# Substitutions in a nanobody designed against HypC

Target, the hydrogenase maturation factor HypC: MCLGIPGRIVKIDDADKRLATVDVSGVKRQVNVACIIDDDNPIETCVGEWVLVHVGFAMSRIDEAEAAETLRILHELGEAQAEMEAMRASGLQ

Starting nanobody (VHH): QVQLVESGGGLVQAEGSLRLSCLVSGDWDSIEAMGWYRQAPGKQREFVARIYKSGLTKYADSVRGRFTISKDNSKKTLYLQMGSLQPEDTAVYYCRLIPYDIYWGQGTQVTVSS

The site on HypC combines the nonpolar side chains of Val10 and Val47 with the strand residues Arg8, Lys11, Gly48 and Glu49 and the helical residues Glu44 and Thr45. The starting binder meets this surface with all three complementarity-determining regions (CDRs). CDR1 lies against Lys11 and Val47, CDR2 along the stretch from Glu44 to Glu49, and CDR3 over Arg8, Gly48 and the two valines.

Residues are numbered sequentially along each chain, without an antibody numbering scheme. All structures and effects described here are computed predictions, and none has been confirmed by experiment.

## Trial 1: R50P

R50P, in CDR2 of the starting design, is predicted to weaken binding greatly. The binder's Arg50 rests against target Gly48 and forms a salt bridge with Glu49, whereas the proline variant cannot be placed reliably on HypC. Proline removes the positive charge and restricts the backbone, and either change could contribute. Arg50 is retained.

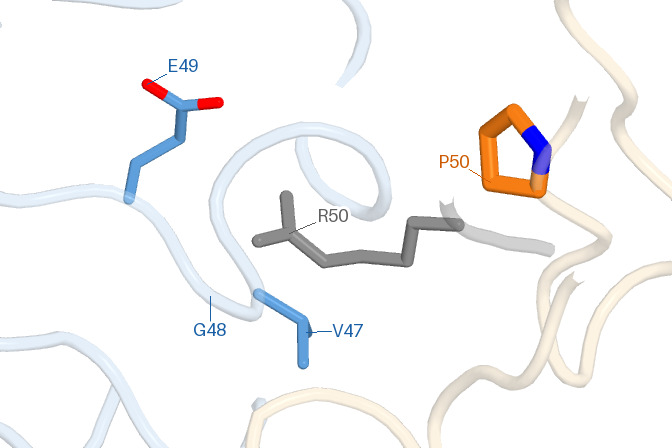
R50P is shown with the old side chain in gray, the new one in orange, and target Val47, Gly48 and Glu49 in blue. Each close-up shows one of several predicted models, with close polar atoms joined by dashes; the description keeps to bonds found in a majority of the models.

## Trial 2: P99T

With P99T in CDR3, predicted affinity falls sharply. The binder's Pro99 sits against target Val10, and threonine in its place leaves the binding mode uncertain. The ring probably provides both a nonpolar surface for the valine and a constraint on the shape of the loop. The starting design remains the best design so far.

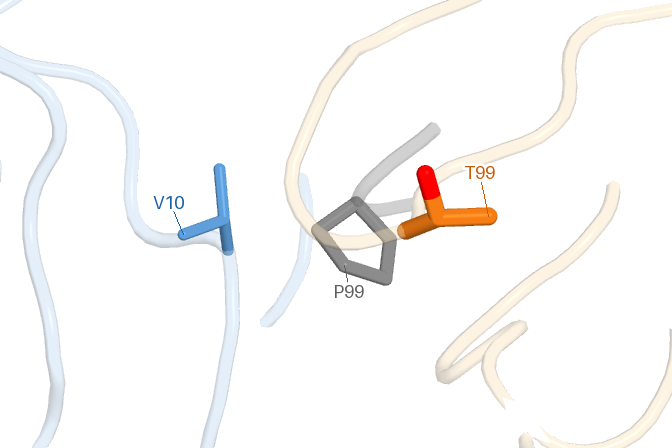
P99T is shown beside target Val10.

## Trial 3: K58R

K58R leaves predicted affinity essentially unchanged. In the binder's CDR2, Lys58 forms a salt bridge with target Glu49, while Arg58 instead donates a hydrogen bond to the backbone of Asp40. One polar interaction appears to compensate for the other, and the substitution is not carried forward.

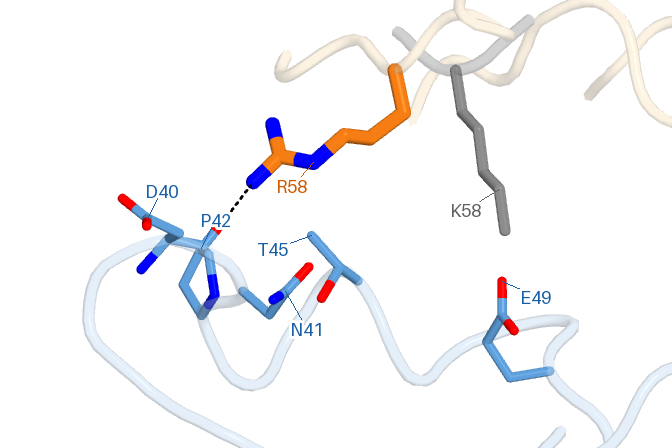
K58R is shown with target Asp40, Asn41, Pro42, Thr45 and Glu49.

## Trial 4: K53P

K53P, also in CDR2, is expected to enhance affinity. Both lysine and proline only graze target Glu44, so direct contact does not explain the gain. The neighboring binder residue Tyr52, however, acquires a hydrogen bond to the backbone of target Val47, which suggests that proline holds the loop in a more suitable conformation. This variant becomes the best design so far.

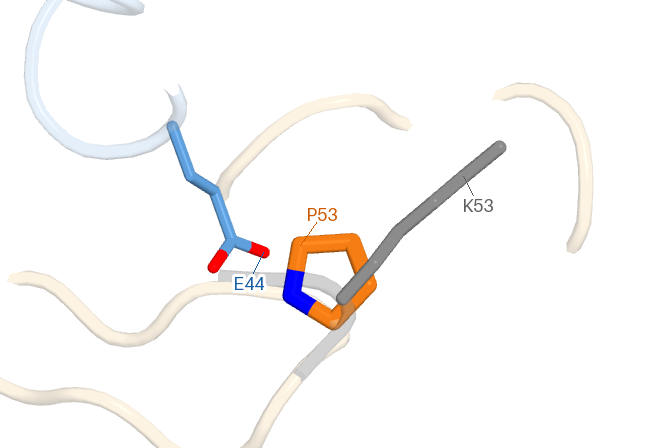
K53P is shown next to target Glu44.

## Trial 5: S54D

Adding S54D to the K53P design is expected to reduce affinity substantially. The binder's Ser54, in CDR2, hydrogen bonds to target Glu44 through both its backbone and its side chain. No dependable model of the complex emerges with aspartate. A likely reason is that it replaces a hydroxyl donor with a negative charge beside an acidic target residue. Ser54 stays.

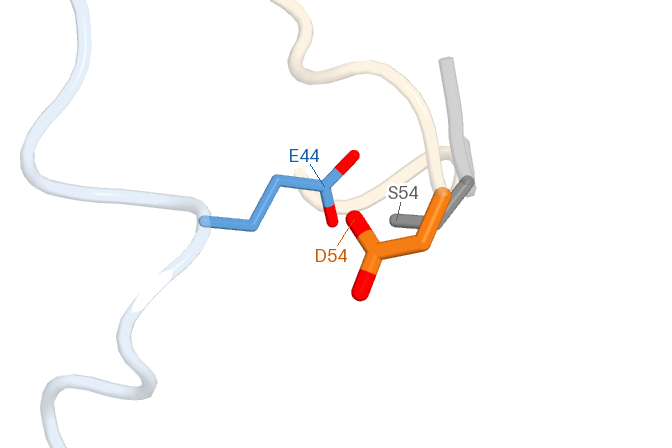
S54D is shown near target Glu44, with the variant laid onto the earlier design's pose.

## Trial 6: Y52R

Y52R makes the design far less likely to bind, by the model. Tyr52 of CDR2 lies across target Glu44, Thr45 and Val47 and hydrogen bonds to the backbones of the latter two. The arginine variant has no well-defined position on the target. Although a positive charge might seem suited to the nearby glutamates, a flexible chain probably cannot reproduce the fit of the aromatic ring. The substitution is discarded.

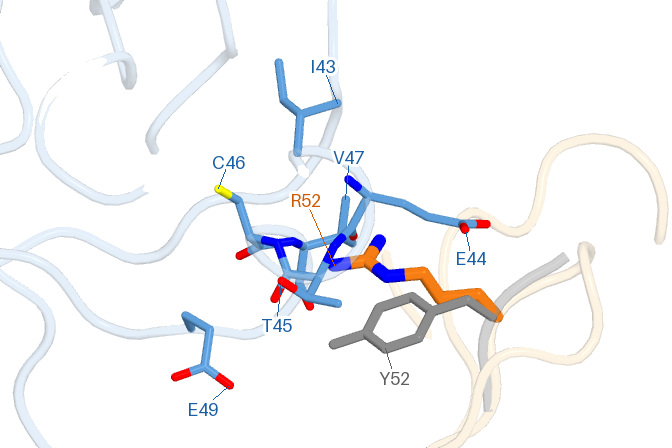
Y52R is superimposed on the earlier design's pose, with target Ile43 through Val47 and Glu49 drawn.

## Trial 7: Y52L

Predicted affinity also falls steeply with Y52L. The packing and backbone hydrogen bonds of the binder's Tyr52 again give way to a complex that cannot be modelled with confidence. Leucine is nonpolar but lacks both a flat ring and a side-chain donor, so hydrophobicity alone seems insufficient here. The K53P design remains the best design so far.

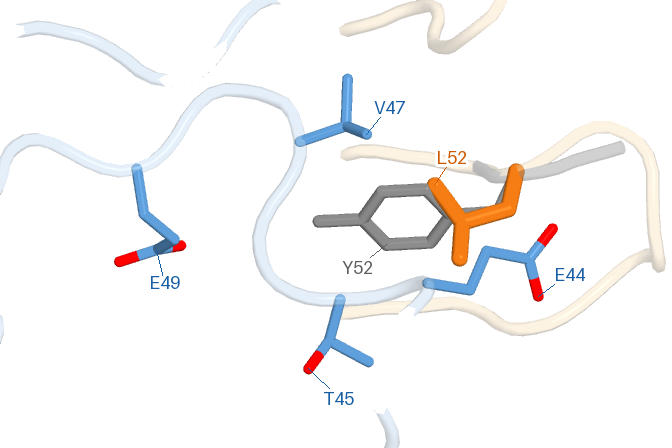
Y52L is overlaid on the earlier design's pose beside target Glu44, Thr45, Val47 and Glu49.

## Trial 8: R50S

R50S is predicted to weaken binding. Where the binder's Arg50 reaches target Gly48 and Glu49, the short serine makes no consistent contact. Binder Tyr52 also loses its packing against target Val47 and its hydrogen bonds to the Thr45 and Val47 backbones. Arg50 may therefore help seat the rest of CDR2 as well as supply a salt bridge, and it is kept.

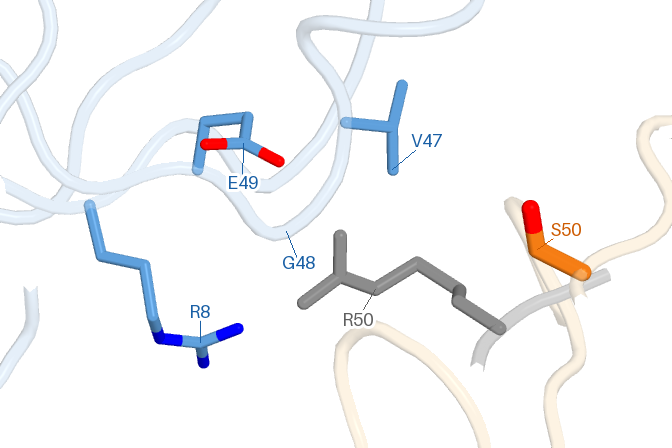
R50S is shown with target Arg8, Val47, Gly48 and Glu49.

## Trial 9: Y52W

Predicted affinity rises with Y52W. Like tyrosine, the binder's Trp52 rests on target Glu44 and Thr45 and hydrogen bonds to the backbone of Val47. It gives up the packing against Val47, and its other backbone hydrogen bond moves from Thr45 to Glu44. New packing appears elsewhere, with binder Glu32, Leu56 and Lys58 meeting target Val47, Pro42 and Glu49, respectively.

Tryptophan preserves the combination of an aromatic face and a donor that neither arginine nor leucine offers, and its larger ring may settle the surrounding residues more closely on the target. Y52W+K53P becomes the best design so far.

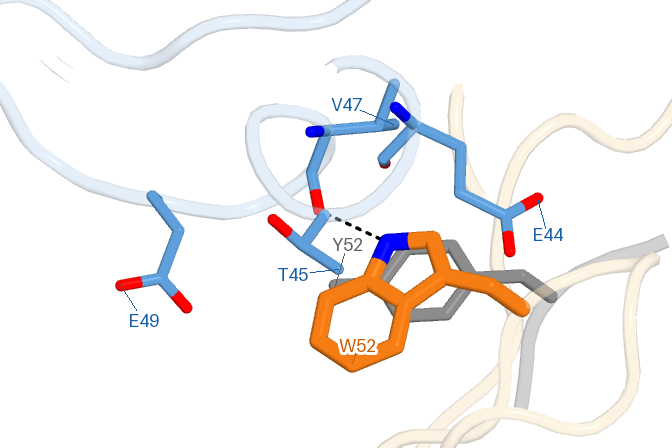
Y52W is shown with target Glu44, Thr45, Val47 and Glu49.

## Trial 10: I98W

I98W, in CDR3, is predicted to strengthen binding further. In the preceding design, the binder's Ile98 contacts target Val10 and Val47. Trp98 keeps both contacts and extends to Arg8 and Gly48. The broad indole plausibly suits this patch because it can cover the valines, the surface left open by glycine and part of the arginine side chain together.

Nearby, binder Glu32 gains a hydrogen bond to the backbone of target Ile12, and framework Tyr37 gains one to target Arg8. That arginine also loses its salt bridge with binder Asp101 and ends up close to the like charge of binder Arg50, but the gains apparently outweigh these costs. Y52W+K53P+I98W is carried forward as the best design so far.

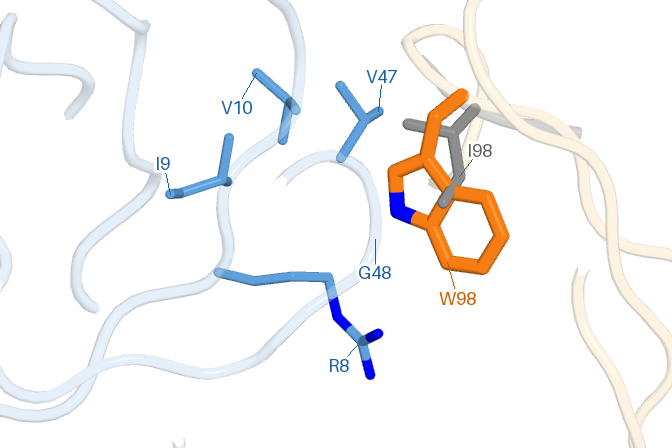
I98W is shown with target Arg8, Ile9, Val10, Val47 and Gly48.

## Trial 11: P99Y

P99Y is expected to reduce affinity greatly. The binder's Pro99 now lies against both Val10 and Lys11 of the target, while tyrosine makes no lasting contact. Adjacent Trp98 loses its packing against target Arg8. Binder Asp101 escapes the like charge of target Asp23 and forms a salt bridge with Lys28, but this does not compensate. The pattern suggests that CDR3 rearranges without its proline, which is retained.

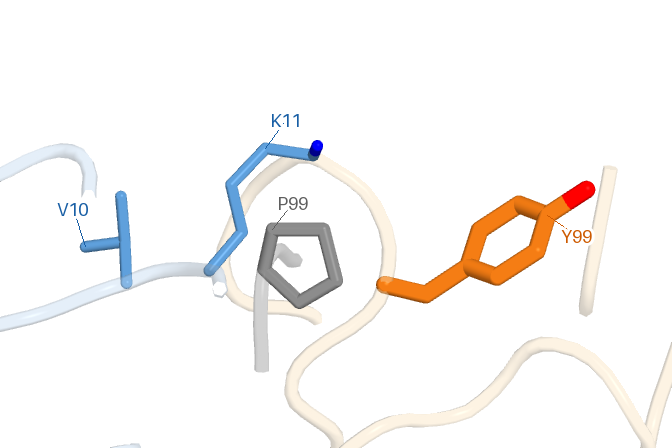
P99Y is shown beside target Val10 and Lys11.

## Trial 12: K58R

Repeated on the best design so far, K58R again has little effect on predicted affinity. This time the binder's Arg58 preserves the salt bridge that lysine makes with target Glu49, packs against that residue and hydrogen bonds to Asn41. It also approaches the positive charge of target Arg61, which may cancel the benefit of the added contacts. Lys58 stays in place.

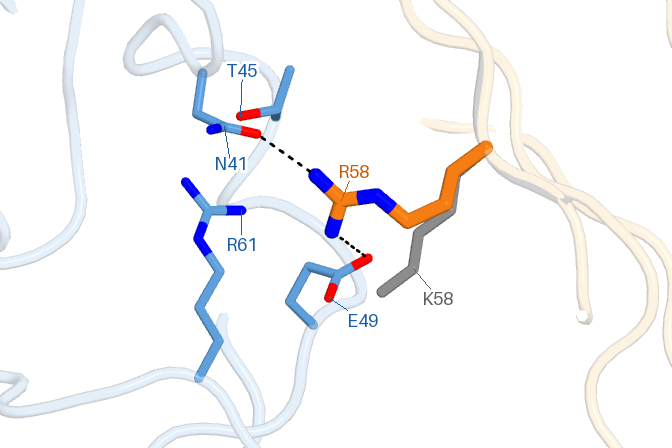
K58R is shown with target Asn41, Thr45, Glu49 and Arg61.

## Trial 13: E32R

By the model, the CDR1 substitution E32R makes binding much less likely. The binder's Glu32 contacts target Lys11 and Val47 and hydrogen bonds to the backbone of Ile12, whereas arginine keeps only the Val47 contact. Reversing the charge beside Lys11 probably introduces repulsion, in addition to costing the hydrogen bond. The substitution is not adopted.

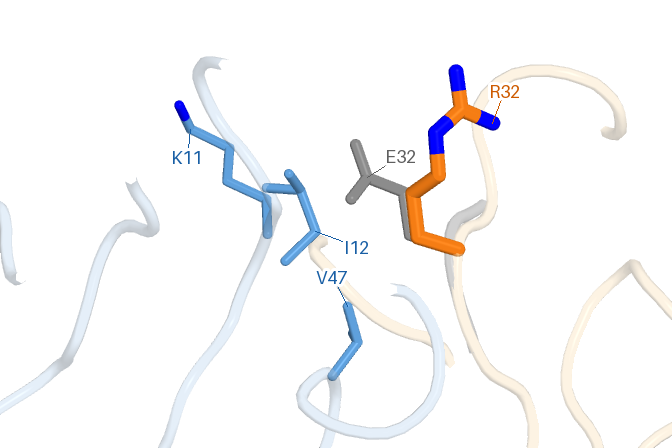
E32R is shown with target Lys11, Ile12 and Val47.

## Trial 14: P99T

P99T, now applied to Y52W+K53P+I98W, is again predicted to weaken binding severely. Proline's packing against target Val10 and Lys11 dwindles to a glancing contact between threonine and Val10, and binder Trp98 loses its own contact with that valine. Separating the like charges of binder Asp101 and target Asp23 does not offset this. As with tyrosine, the disturbance spreads to the neighboring tryptophan, consistent with a structural role for Pro99, which is kept.

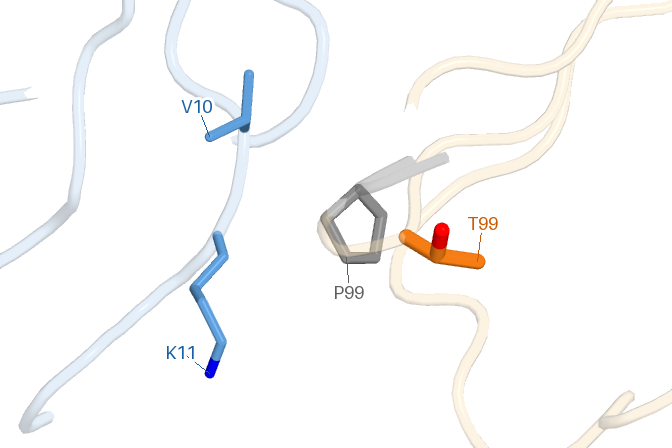
P99T is shown with target Val10 and Lys11.

## Trial 15: A33V

A33V in CDR1 causes a large fall in predicted affinity. Both alanine and valine contact target Val47, but with valine the binder shifts on the target. Its Glu32 loses the packing against Lys11 and Val47 and the hydrogen bond to Ile12. In the shifted position, binder Lys58 hydrogen bonds to target Asn41, and binder Arg96 and Asp101 form salt bridges with target Glu64 and Arg8, respectively. These additions do not make up the loss. The space beside Val47 seems too tight for a branched side chain, and Ala33 is retained.

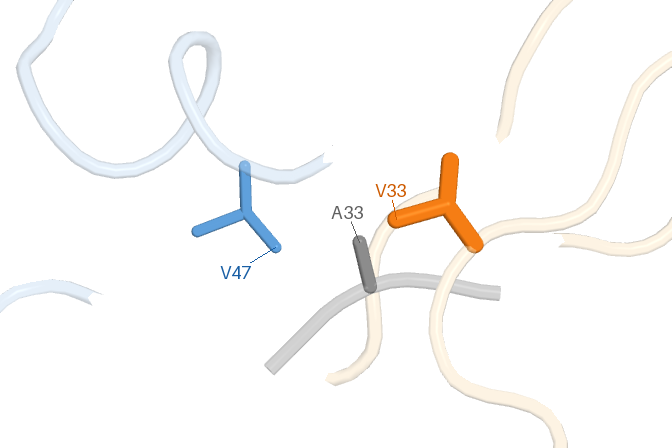
A33V is shown next to target Val47.

## Trial 16: R50I

R50I is expected to reduce affinity. The binder's Arg50 lies against target Gly48, hydrogen bonds to its backbone and pairs with Glu49, while isoleucine only brushes Val47 and Gly48. Although the substitution removes a positive charge near target Arg8, the lost interactions appear to matter more, in keeping with the serine and proline results. The best design so far is unchanged.

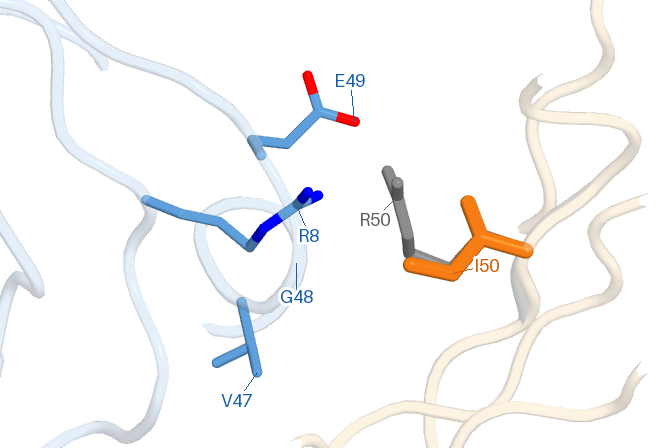
R50I is shown with target Arg8, Val47, Gly48 and Glu49.

## Trial 17: P99V

With P99V, predicted affinity falls sharply. Valine is nonpolar and close to proline in size, yet it fails to maintain the contacts with target Val10 and Lys11. Binder Tyr100 meets Lys11 instead, without compensating. Since polar, aromatic and aliphatic replacements all fare poorly, the ring geometry of Pro99 is probably what matters. The substitution is discarded.

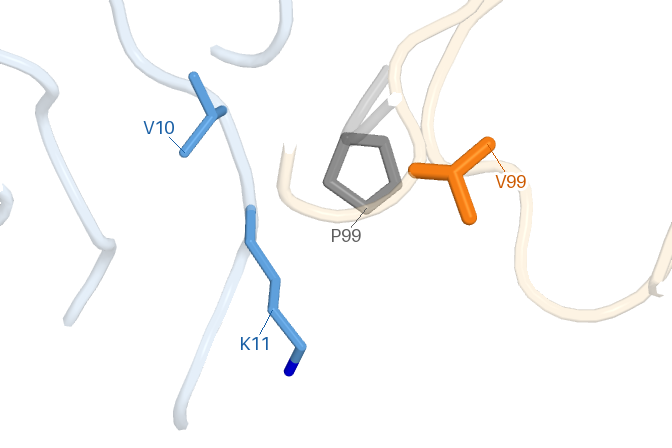
P99V is shown beside target Val10 and Lys11.

## Final design: Y52W+K53P+I98W

The best design overall carries Y52W+K53P+I98W, and its predicted affinity is far higher than that of the starting nanobody. Its interface is modelled with confidence.

Final sequence: QVQLVESGGGLVQAEGSLRLSCLVSGDWDSIEAMGWYRQAPGKQREFVARIWPSGLTKYADSVRGRFTISKDNSKKTLYLQMGSLQPEDTAVYYCRLWPYDIYWGQGTQVTVSS

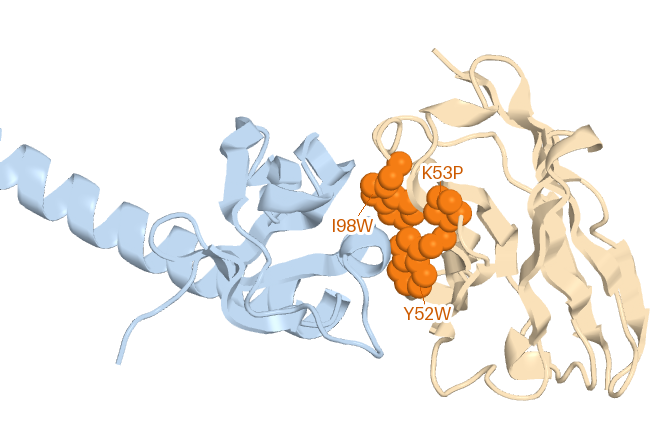
The whole final complex is shown with HypC in pale blue, the binder in pale orange and the side chains of Y52W+K53P+I98W as orange spheres.

## What the predictions favor against HypC

The predictions favor large aromatic side chains at two binder positions. Trp52 covers target Glu44 and Thr45 and hydrogen bonds to the target backbone, while Trp98 spans Arg8, Val10, Val47 and Gly48. Each is followed by a proline that probably shapes its loop: Pro53 helps with almost no target contact, and Pro99 also fits against Val10 and Lys11. Position 33, facing target Val47, favors the small alanine over valine.

Around these residues, the preferred polar groups match the local chemistry of the target. Binder Arg50 pairs with Glu49 and bonds to the Gly48 backbone, the neutral Ser54 hydrogen bonds to Glu44, and the acidic Glu32 lies beside Lys11 and the Ile12 backbone. Position 58 accepts lysine or arginine about equally.

The predictions disfavor replacing the binder's Arg50 or Pro99, removing the aromatic ring at 52, adding bulk at 33, and placing a negative charge at 54 or a positive one at 32. They also argue against trading close packing for peripheral salt bridges, which do not rescue the variants that displace Glu32 or disturb the Trp98 and Pro99 pair.